The starting design is an antibody Fv modelled against a DUF1918 domain-containing protein from an unclassified Streptomyces. It rests on a patch of strands and loops, with VH making most of the contacts.

Target sequence: MTVSTDAQEADGGPVHGSYVMDTRREKVGEVIGRDGAFVRLRPPAGGPEWICPAAFLRVTTAREQLVARNALANARSRGEVCR

Starting design: VH: QVQLVQSGAEVKKPGSSVKVSCKASGGSLRDSLVSWVRQAPGQGLEWMGWILVVYGYVNYAQKFQGRVIITADESSNTAYMELNSLKSEDTAVYYCAKEDLDDYDTSGGGAGGYLTIWGQGTMVTVSS VL: DIVLTQTPLSLPVSLGDQASISCRSSQSLLSSDSNDPLHWYLQKPGQSPKLLIYKVSNRASGVPDRFSGSGSGTDFTLKISRVEAEDLGVYFCSQGRPLSSATFGAGTKLELK

Co-folded model of the target and the binder:
Amino acid sequence: MTVSTDAQEADGGPVHGSYVMDTRREKVGEVIGRDGAFVRLRPPAGGPEWICPAAFLRVTTAREQLVARNALANARSRGEVCR
Amino acid sequence: QVQLVQSGAEVKKPGSSVKVSCKASGGSLRDSLVSWVRQAPGQGLEWMGWILVVYGYVNYAQKFQGRVIITADESSNTAYMELNSLKSEDTAVYYCAKEDLDDYDTSGGGAGGYLTIWGQGTMVTVSS
Amino acid sequence: DIVLTQTPLSLPVSLGDQASISCRSSQSLLSSDSNDPLHWYLQKPGQSPKLLIYKVSNRASGVPDRFSGSGSGTDFTLKISRVEAEDLGVYFCSQGRPLSSATFGAGTKLELK
């Protein structure tokens, strides 16, 4: 049993728009929604969204957040994302 | 292309258990949702449950809750369905089927839940 | 508990006919993105089911354009514009959202007259 700490809202869910780590798939995603025990994530640089059980998410490190922000910035400059 | 190959047909007595295997080739099950669906002779399809392989997270149909166990072994690239306390009405072909979590179609809030690749089926006959 | 009711249960045809199969859901399947989670499968004699149409109207890879799906909410239709011999078998509608339970209709057998 892992004890993971997500970025949290008052209702205990991960913060919409924050970055989290899917500890089983080893991927950082941006929180874009919640569906019961599951959190909907998107890759920072674009690509298919995925759903991860909340229990397998953890708070990103500052380095992971920076890597994610840089990936988004690079994708924007190449025209690969529209946001 | 991923293919799903299931274990062979089984003949079982009432009260016993069966465990059907579903081995993937041509790709890993790790990033898959694997469902089990059965079909009694001359009848339609009945969903039994699924597993998110990478997470080991299961969801069972209420009808089978307490009798079905769905597992997966990433090292052998195989999913399993075990059905306990067998009855004659459990006689059916049992299918595994999958969808890929990496190609999960969630754009615009539309969801997957459709099974793109199916195993060949395993006939389980329960008779005294 | 969602129940899918297919009509007809048996559909005799001649090759070249149009065919139409109805699926009615006991509860609305409306999605805010207009991608209702209603899917169609074909099971040919002696074979496993095969995905035909997903999310109402999207053809799976390799499915000819003579197959089309339509509908929303509670009423859905699969049409075949010109039936070929390879289209014979049992058609199932299914409802399923990701990470949720799934339900199948009872099936419609498309067969030669």
């Amino acid at each position: 049993m892992t004890v993971s700490t997500d970025a949290q809202e008052a209702d205990g869910g991960p913060v919409h728009g924050s970055y989290v780590m899917d500890t089983r798939r080893e991927k950082v995603g941006e929180v874009i929604g919640r569906d019961g025990a599951f959190v909907r994530l998107r890759p920072p640089a674009g690509g298919p969204e995925w759903i991860c059980p909340a229990a397998f998410l953890r708070v990103t490190t500052a380095r992971e957040q920076l890597v994610a922000r840089n990936a988004l910035a690079n994708a924007r400059s190449r025209g690969e994302v529209c946001r | 292309q991923v293919q799903l190959v299931q274990s062979g047909a089984e003949v079982k007595k009432p009260g016993s258990s069966v465990k059907v295997s579903c081995k993937a080739s041509g790709g890993s099950l790790r990033d898959s949702l694997v469902s089990w669906v059965r079909q009694a002779p001359g009848q339609g399809l009945e969903w039994m449950g699924w597993i998110l392989v990478v997470y080991g997270y299961v969801n069972y149909a209420q009808k089978f809750q307490g009798r079905v166990i769905i597992t997966a072994d990433e090292s052998s690239n195989t999913a399993y369905m075990e059905l306990n306390s067998l009855k004659s009405e459990d006689t059916a072909v049992y299918y595994c089927a999958k969808e890929d979590l990496d190609d999960y179609d969630t754009s615009g809030g539309g969801a997957g839940g459709y099974l793109t690749i199916w195993g060949q089926g395993t006939m389980v006959t329960v008779s005294s | 508990d969602i129940v899918l009711t297919q009509t007809p249960l048996s559909l005799p045809v001649s090759l070249g006919d149009q065919a139409s199969i109805s699926c009615r859901s006991s509860q609305s399947l409306l999605s805010s993105d207009s991608n209702d989670p209603l899917h169609w499968y074909l099971q040919k004699p002696g074979q496993s089911p095969k995905l035909l149409i997903y999310k109402v109207s999207n053809r799976a890879s390799g499915v000819p354009d003579r197959f089309s799906g339509s509908g929303s909410g509670t009423d859905f239709t699969l049409k075949i514009s010109r039936v070929e011999a390879e289209d014979l078998g049992v058609y199932f509608c299914s409802q399923g959202r990701p990470l949720s339970s799934a339900t199948f209709g009872a099936g419609t057998k498309l067969e030669l007259k």

Numbering runs sequentially along each chain, with no antibody scheme applied. In CDR-H2, VH Tyr55 hydrogen-bonds to target Asp22 and nestles among target Arg24, Arg25, Cys52, Pro53 and Phe56. VH Leu52, VH Tyr57 and VL Leu99 gather around target Phe38. On the polar side, VH Asp31 and Asp102 form salt bridges with target Arg25, while VH Arg30 and Val54 hydrogen-bond to target Arg24.

All structures here are predicted, and every verdict on binding is computed from them rather than measured.

## Variant 1: VH 55 and 101

VH p.Tyr55Ala/p.Leu101Phe is strongly disfavored by the calculation. The model can no longer place the antibody reliably. VH Leu101 only grazes the target in the current lead, whereas alanine at VH 55 removes both a broadly engaged ring and the hydroxyl that can bond to target Asp22. That loss is the likelier cause.

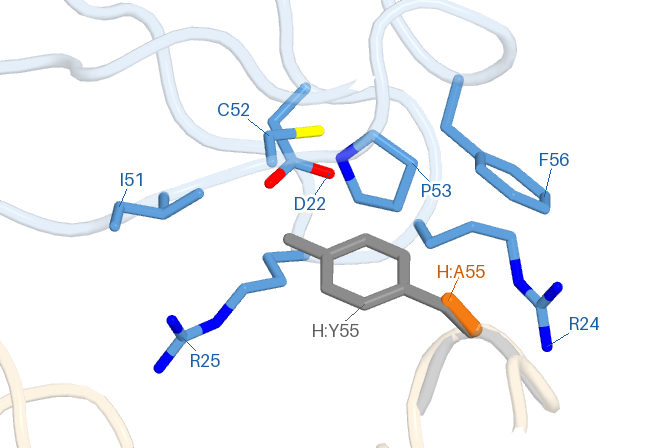
VH p.Tyr55Ala is overlaid on the earlier pose near target Asp22, Pro53 and Phe56, with the old side chain gray, the new one orange and target residues blue. Here and below, any dashes link polar atoms that lie close in one sampled model; the description keeps to bonds found in a majority of the models.

## Variant 2: VH 107 and VL 99

The calculation strongly disfavors VH p.Ser107Leu/VL p.Leu99Lys. No dependable pose emerges. VH Ser107 merely brushes target Glu49, but VL Leu99 lies against target Phe38 and Ile51, a greasy surface that probably offers little to a charged lysine.

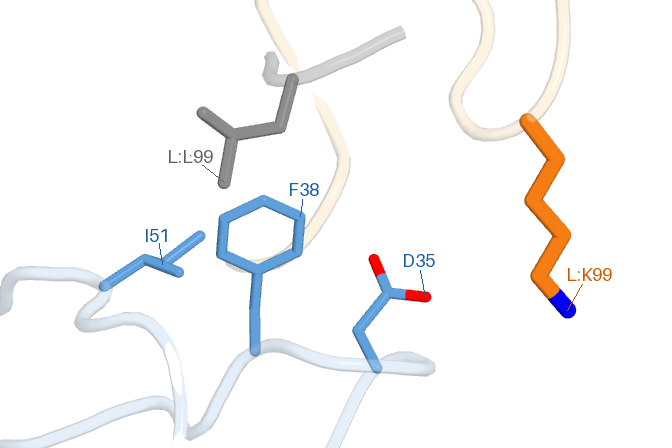
VL p.Leu99Lys is overlaid on the earlier pose beside target Asp35, Phe38 and Ile51.

## Variant 3: VH 57 and 106

VH p.Tyr57Asp/p.Thr106Asp is heavily disfavored. Its placement is uncertain. VH Tyr57 normally covers target Phe38 and Pro53, and a short carboxylate there may be costly to shield from water. VH Thr106 has no consistent contact to lose.

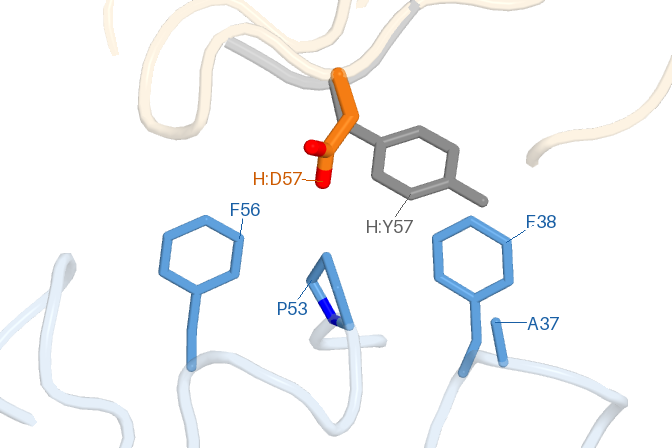
VH p.Tyr57Asp is shown on the earlier pose with target Phe38, Pro53 and Phe56.

## Variant 4: VH 31 and 55

With VH p.Asp31Lys/p.Tyr55Lys, the calculation again comes out strongly against the change. The pose is unresolved. One lysine replaces a salt-bridge partner of target Arg25, and the other replaces the ring beside target Arg24 and Arg25. Both plausibly bring repulsion to this positive loop.

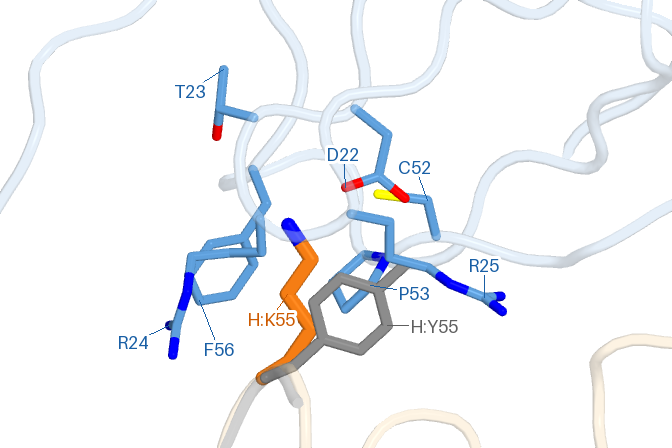
VH p.Tyr55Lys is overlaid on the earlier pose near target Asp22, Arg24 and Arg25.

## Variant 5: VH 55 and VL 99

VH p.Tyr55Trp/VL p.Leu99Ile is disfavored by a wide margin. Conservative as both replacements look, neither can be modelled in a trustworthy complex. Tryptophan is bulkier than tyrosine and lacks its hydroxyl, while isoleucine branches closer to the backbone than leucine. Either change of shape could spoil the fit.

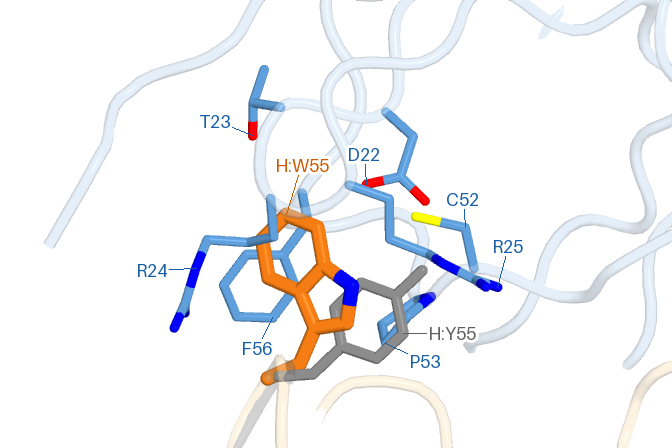
VH p.Tyr55Trp is placed on the earlier pose among target Asp22, Cys52, Pro53 and Phe56.

## Variant 6: VH 55 and 106

The calculation heavily disfavors VH p.Tyr55Pro/p.Thr106Tyr. It finds no convincing arrangement. Proline cannot reproduce the tyrosine's hydrogen bond to target Asp22 and may also distort CDR-H2. The new tyrosine at VH 106 occupies a position with no regular target partner.

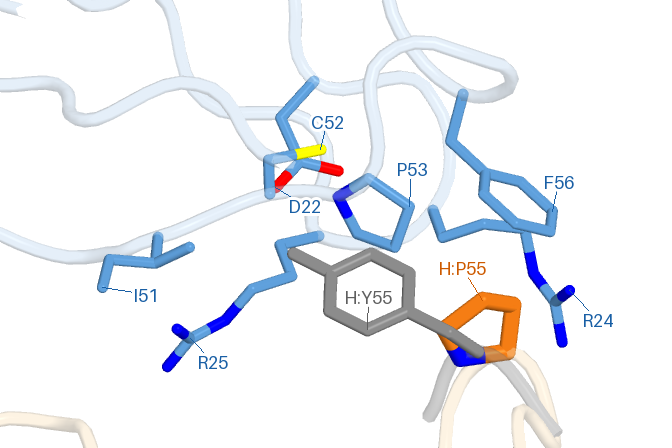
VH p.Tyr55Pro is overlaid on the earlier pose near target Asp22, Pro53 and Phe56.

## Variant 7: VH 55 and 102

VH p.Tyr55Arg/p.Asp102Lys is sharply disfavored. The antibody's position becomes unreliable. Arginine could in principle pair with target Asp22, but it would sit near two target arginines, and lysine at VH 102 reverses the charge that paired with target Arg25.

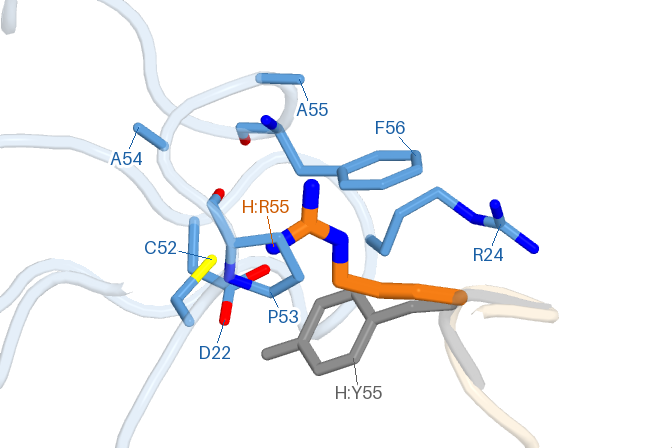
VH p.Tyr55Arg is shown on the earlier pose with target Asp22, Arg24 and Phe56.

## Variant 8: VH 31 and 106

VH p.Asp31Asn/p.Thr106Ser, too, is strongly disfavored. Even these small changes leave the pose in doubt. Asparagine keeps aspartate's shape but drops its charge. Since VH Thr106 makes no lasting contact, the result suggests that the salt bridge from VH Asp31 to target Arg25 matters.

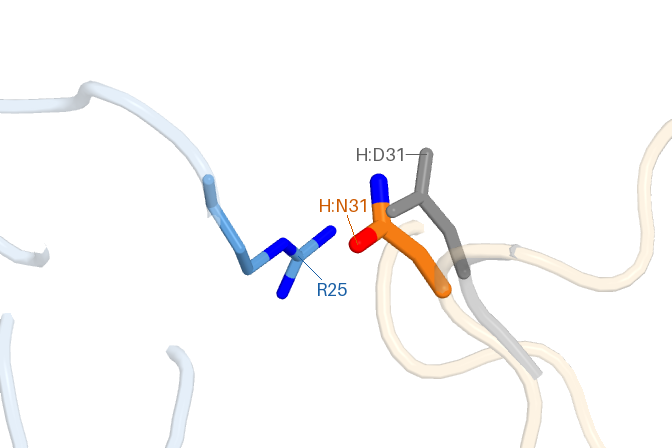
VH p.Asp31Asn is overlaid on the earlier pose beside target Arg25.

## Variant 9: VH 31 and 102

The calculation weighs heavily against VH p.Asp31Asn/p.Asp102Ser. No credible complex is predicted. Both acidic partners of target Arg25 are neutralized at once, which presumably weakens the electrostatic hold on that loop.

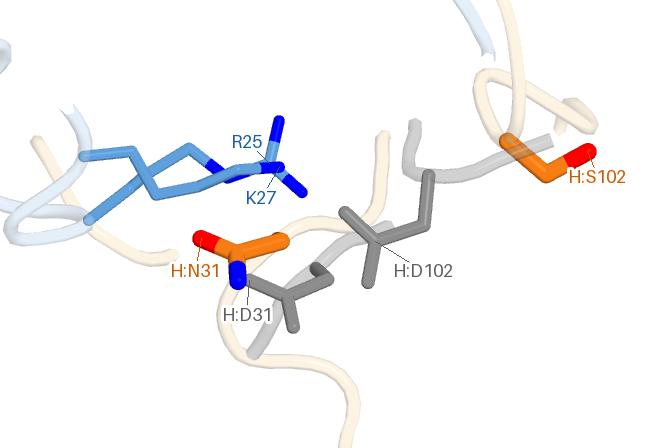
VH p.Asp31Asn/p.Asp102Ser is shown on the earlier pose with target Arg25 and Lys27.

## Variant 10: VH 57 and 102

VH p.Tyr57Thr/p.Asp102Tyr is neither favored nor disfavored, and the current lead stays. VH Tyr102 trades a salt bridge for hydrogen bonds to target Arg25 and Lys27, and its ring meets target Arg25, Pro48 and Trp50. The smaller VH Thr57, however, only skims target Phe38 and Pro53.

Nearby, VH Tyr55 swaps packing against target Arg25 for a hydrogen bond, and VH Val54 loses its packing with target Arg24. Gains and losses may simply cancel.

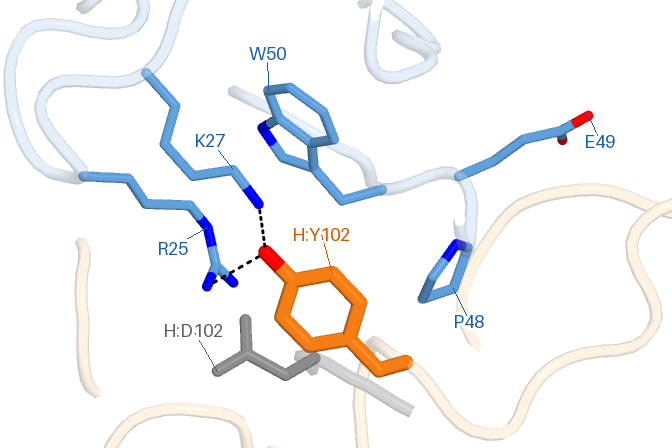
VH p.Asp102Tyr is shown with target Arg25, Lys27, Pro48 and Trp50.

## Variant 11: VH 52 and 102

VH p.Leu52Ile/p.Asp102Tyr is favored by the calculation and becomes the current lead. VH Ile52 keeps leucine's contact with target Phe38. VH Tyr102 makes the same contacts as in the previous variant, and VH Tyr55 again gains a hydrogen bond to target Arg25.

This time VH Tyr57 is intact, so the new ring probably adds to the interface without an offsetting loss. The isoleucine may contribute as well. Both replacements carry forward.

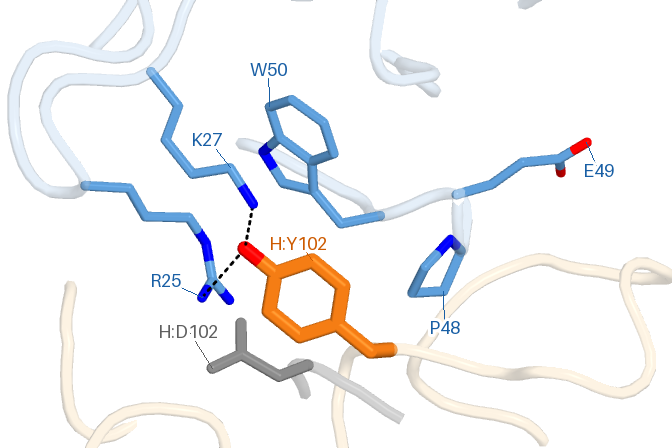
VH p.Asp102Tyr is shown among target Arg25, Lys27, Pro48, Glu49 and Trp50.

## Variant 12: VH 54 and 108

The calculation disfavors VH p.Val54Thr/p.Gly108Leu. Threonine, similar to valine in size but more polar, stays against target Arg25 while losing both the packing and the backbone hydrogen bond with target Arg24. VH Leu108 only brushes target Arg40 and Glu49, and VH Tyr102 loses its bond to target Lys27. The added bulk appears to buy little.

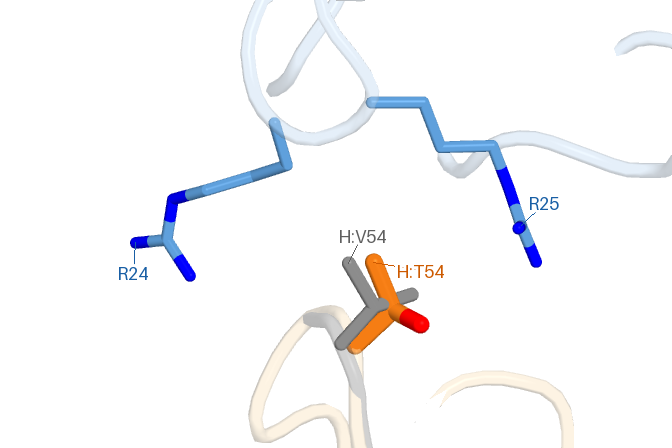
VH p.Val54Thr is shown beside target Arg24 and Arg25.

## Variant 13: VH 103 and 111

VH p.Asp103Asn/p.Ala111Phe is favored, and both replacements join the current lead. VH Phe111 reaches target Ile51, which alanine did not engage, and VH Tyr55 gains a hydrogen bond to the backbone of the same residue. VH 103 has no stable contact before or after.

Meanwhile VH Tyr102 lets go of target Arg25 and Lys27. The added hydrophobic coverage plausibly outweighs that loss, though an indirect effect of the asparagine cannot be excluded.

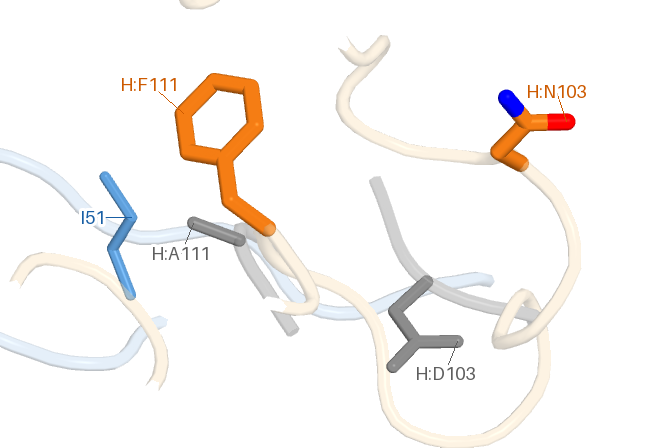
VH p.Asp103Asn/p.Ala111Phe is shown with target Ile51.

## Variant 14: VH 110 and VL 99

VH p.Gly110Lys/VL p.Leu99Arg is disfavored. VL Arg99 forms a salt bridge with target Asp35 but abandons target Phe38 and Ile51, while VH Lys110, like glycine, only grazes target Arg40. VH Leu101 picks up target Ile51, and VH Tyr102 regains target Lys27 and Trp50. These additions apparently fail to repay the lost leucine contacts.

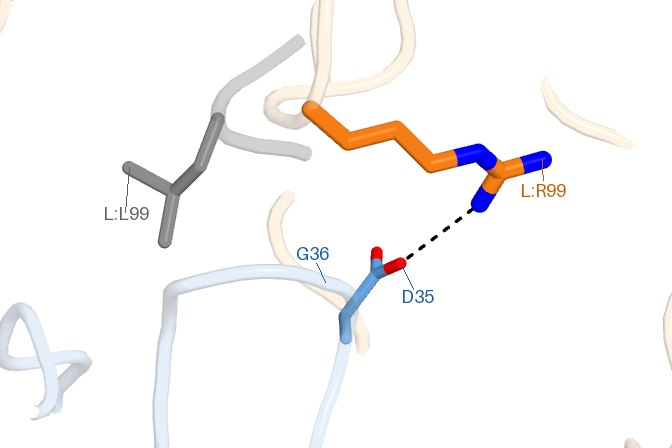
VL p.Leu99Arg is shown near target Asp35 and Gly36, with the old binder laid onto the new pose.

## Variant 15: VH 31 and 55

The calculation strongly disfavors VH p.Asp31Ser/p.Tyr55Arg. The pose can no longer be trusted. Serine gives up the remaining salt bridge to target Arg25, and arginine replaces a tyrosine that now hydrogen-bonds to target Asp22, Arg25 and the Ile51 backbone. Either loss could be responsible.

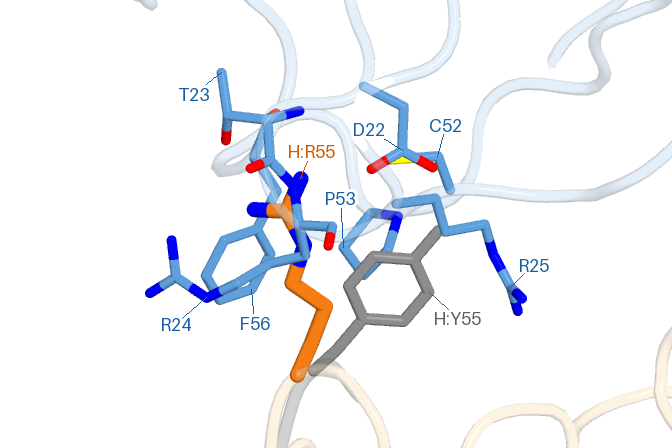
VH p.Tyr55Arg is overlaid on the earlier pose near target Asp22, Arg24, Arg25 and Phe56.

## Variant 16: VH 54 and VL 99

VH p.Val54Tyr/VL p.Leu99Met is disfavored by a large margin. The antibody shifts on the target. Where valine in the current lead touches target Arg25, VH Tyr54 also lies against target Arg24 and hydrogen-bonds to it. VL Met99 leaves target Ile51 for Gly36 and Ala37 while keeping Phe38, which VH Trp50 and Phe111 now reach too. The extra contacts do not explain the result, but the shifted arrangement may fit less well overall.

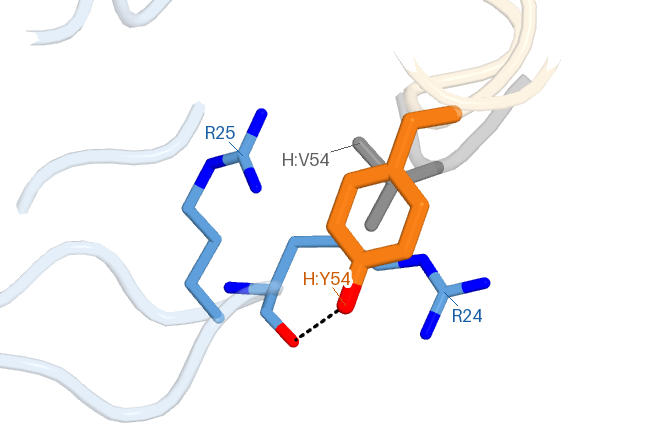
VH p.Val54Tyr is shown with target Arg24 and Arg25.

## Variant 17: VH 110 and VL 99

VH p.Gly110Asn/VL p.Leu99Phe is disfavored by the calculation. VL Phe99 retains target Phe38 and Ile51, VH Asn110 loses glycine's faint touch on target Arg40, and VH Tyr102 recovers target Arg25, Lys27 and Trp50. The contacts offer no clear reason for the decline.

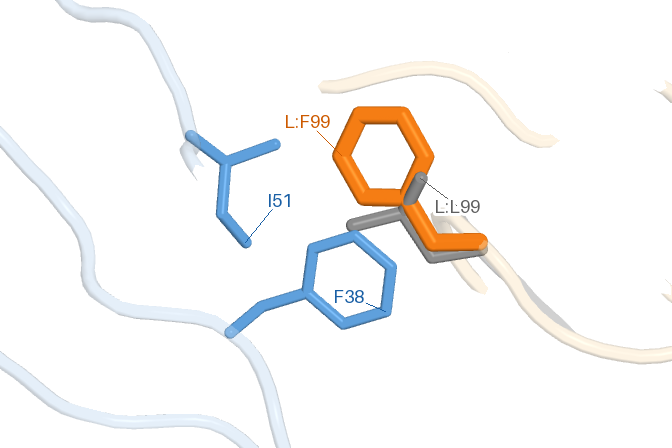
VL p.Leu99Phe is shown against target Phe38 and Ile51.

## What the predictions favor

The best design is variant 13, which carries VH p.Leu52Ile/p.Asp102Tyr/p.Asp103Asn/p.Ala111Phe. It is strongly favored over the start, and its interface is predicted with moderate confidence.

Final design: VH: QVQLVQSGAEVKKPGSSVKVSCKASGGSLRDSLVSWVRQAPGQGLEWMGWIIVVYGYVNYAQKFQGRVIITADESSNTAYMELNSLKSEDTAVYYCAKEDLYNYDTSGGGFGGYLTIWGQGTMVTVSS VL: DIVLTQTPLSLPVSLGDQASISCRSSQSLLSSDSNDPLHWYLQKPGQSPKLLIYKVSNRASGVPDRFSGSGSGTDFTLKISRVEAEDLGVYFCSQGRPLSSATFGAGTKLELK

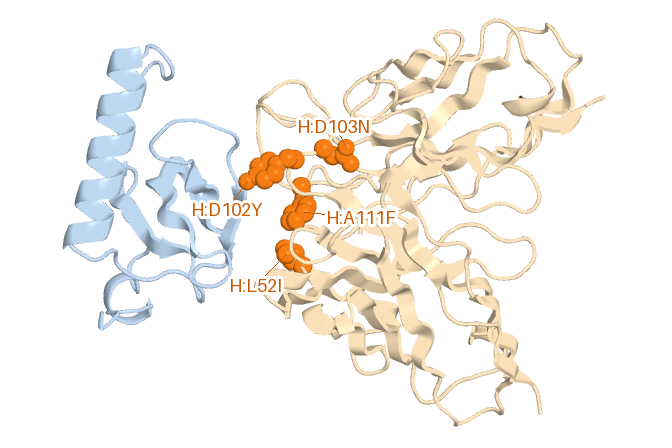
The final complex has the target in pale blue, the binder in pale orange and the changed side chains as orange spheres.

Replacements always come in pairs here, so preferences at single positions are inferences. The predictions favor keeping tyrosine at VH 55, where one side chain supplies both broad packing and hydrogen bonds to target Asp22, Arg25 and the Ile51 backbone. They also favor aspartate at VH 31, opposite target Arg25, and compact valine at VH 54.

Target Phe38, Ile51 and Pro53 appear to want hydrophobic cover, supplied by VH Ile52, Tyr57 and Phe111 and by VL Leu99. At the edge, VH Leu101 meets target Trp50, VH Tyr102 meets target Pro48, and VH Gly108 bonds through its backbone to target Arg40.

The calculation argues against placing positive charge beside target Arg24 and Arg25, neutralizing VH Asp31, putting charged side chains on the hydrophobic patch, or replacing VH Tyr55 or VL Leu99, even conservatively. It favors designs that keep these anchors and extend aromatic contact from CDR-H3.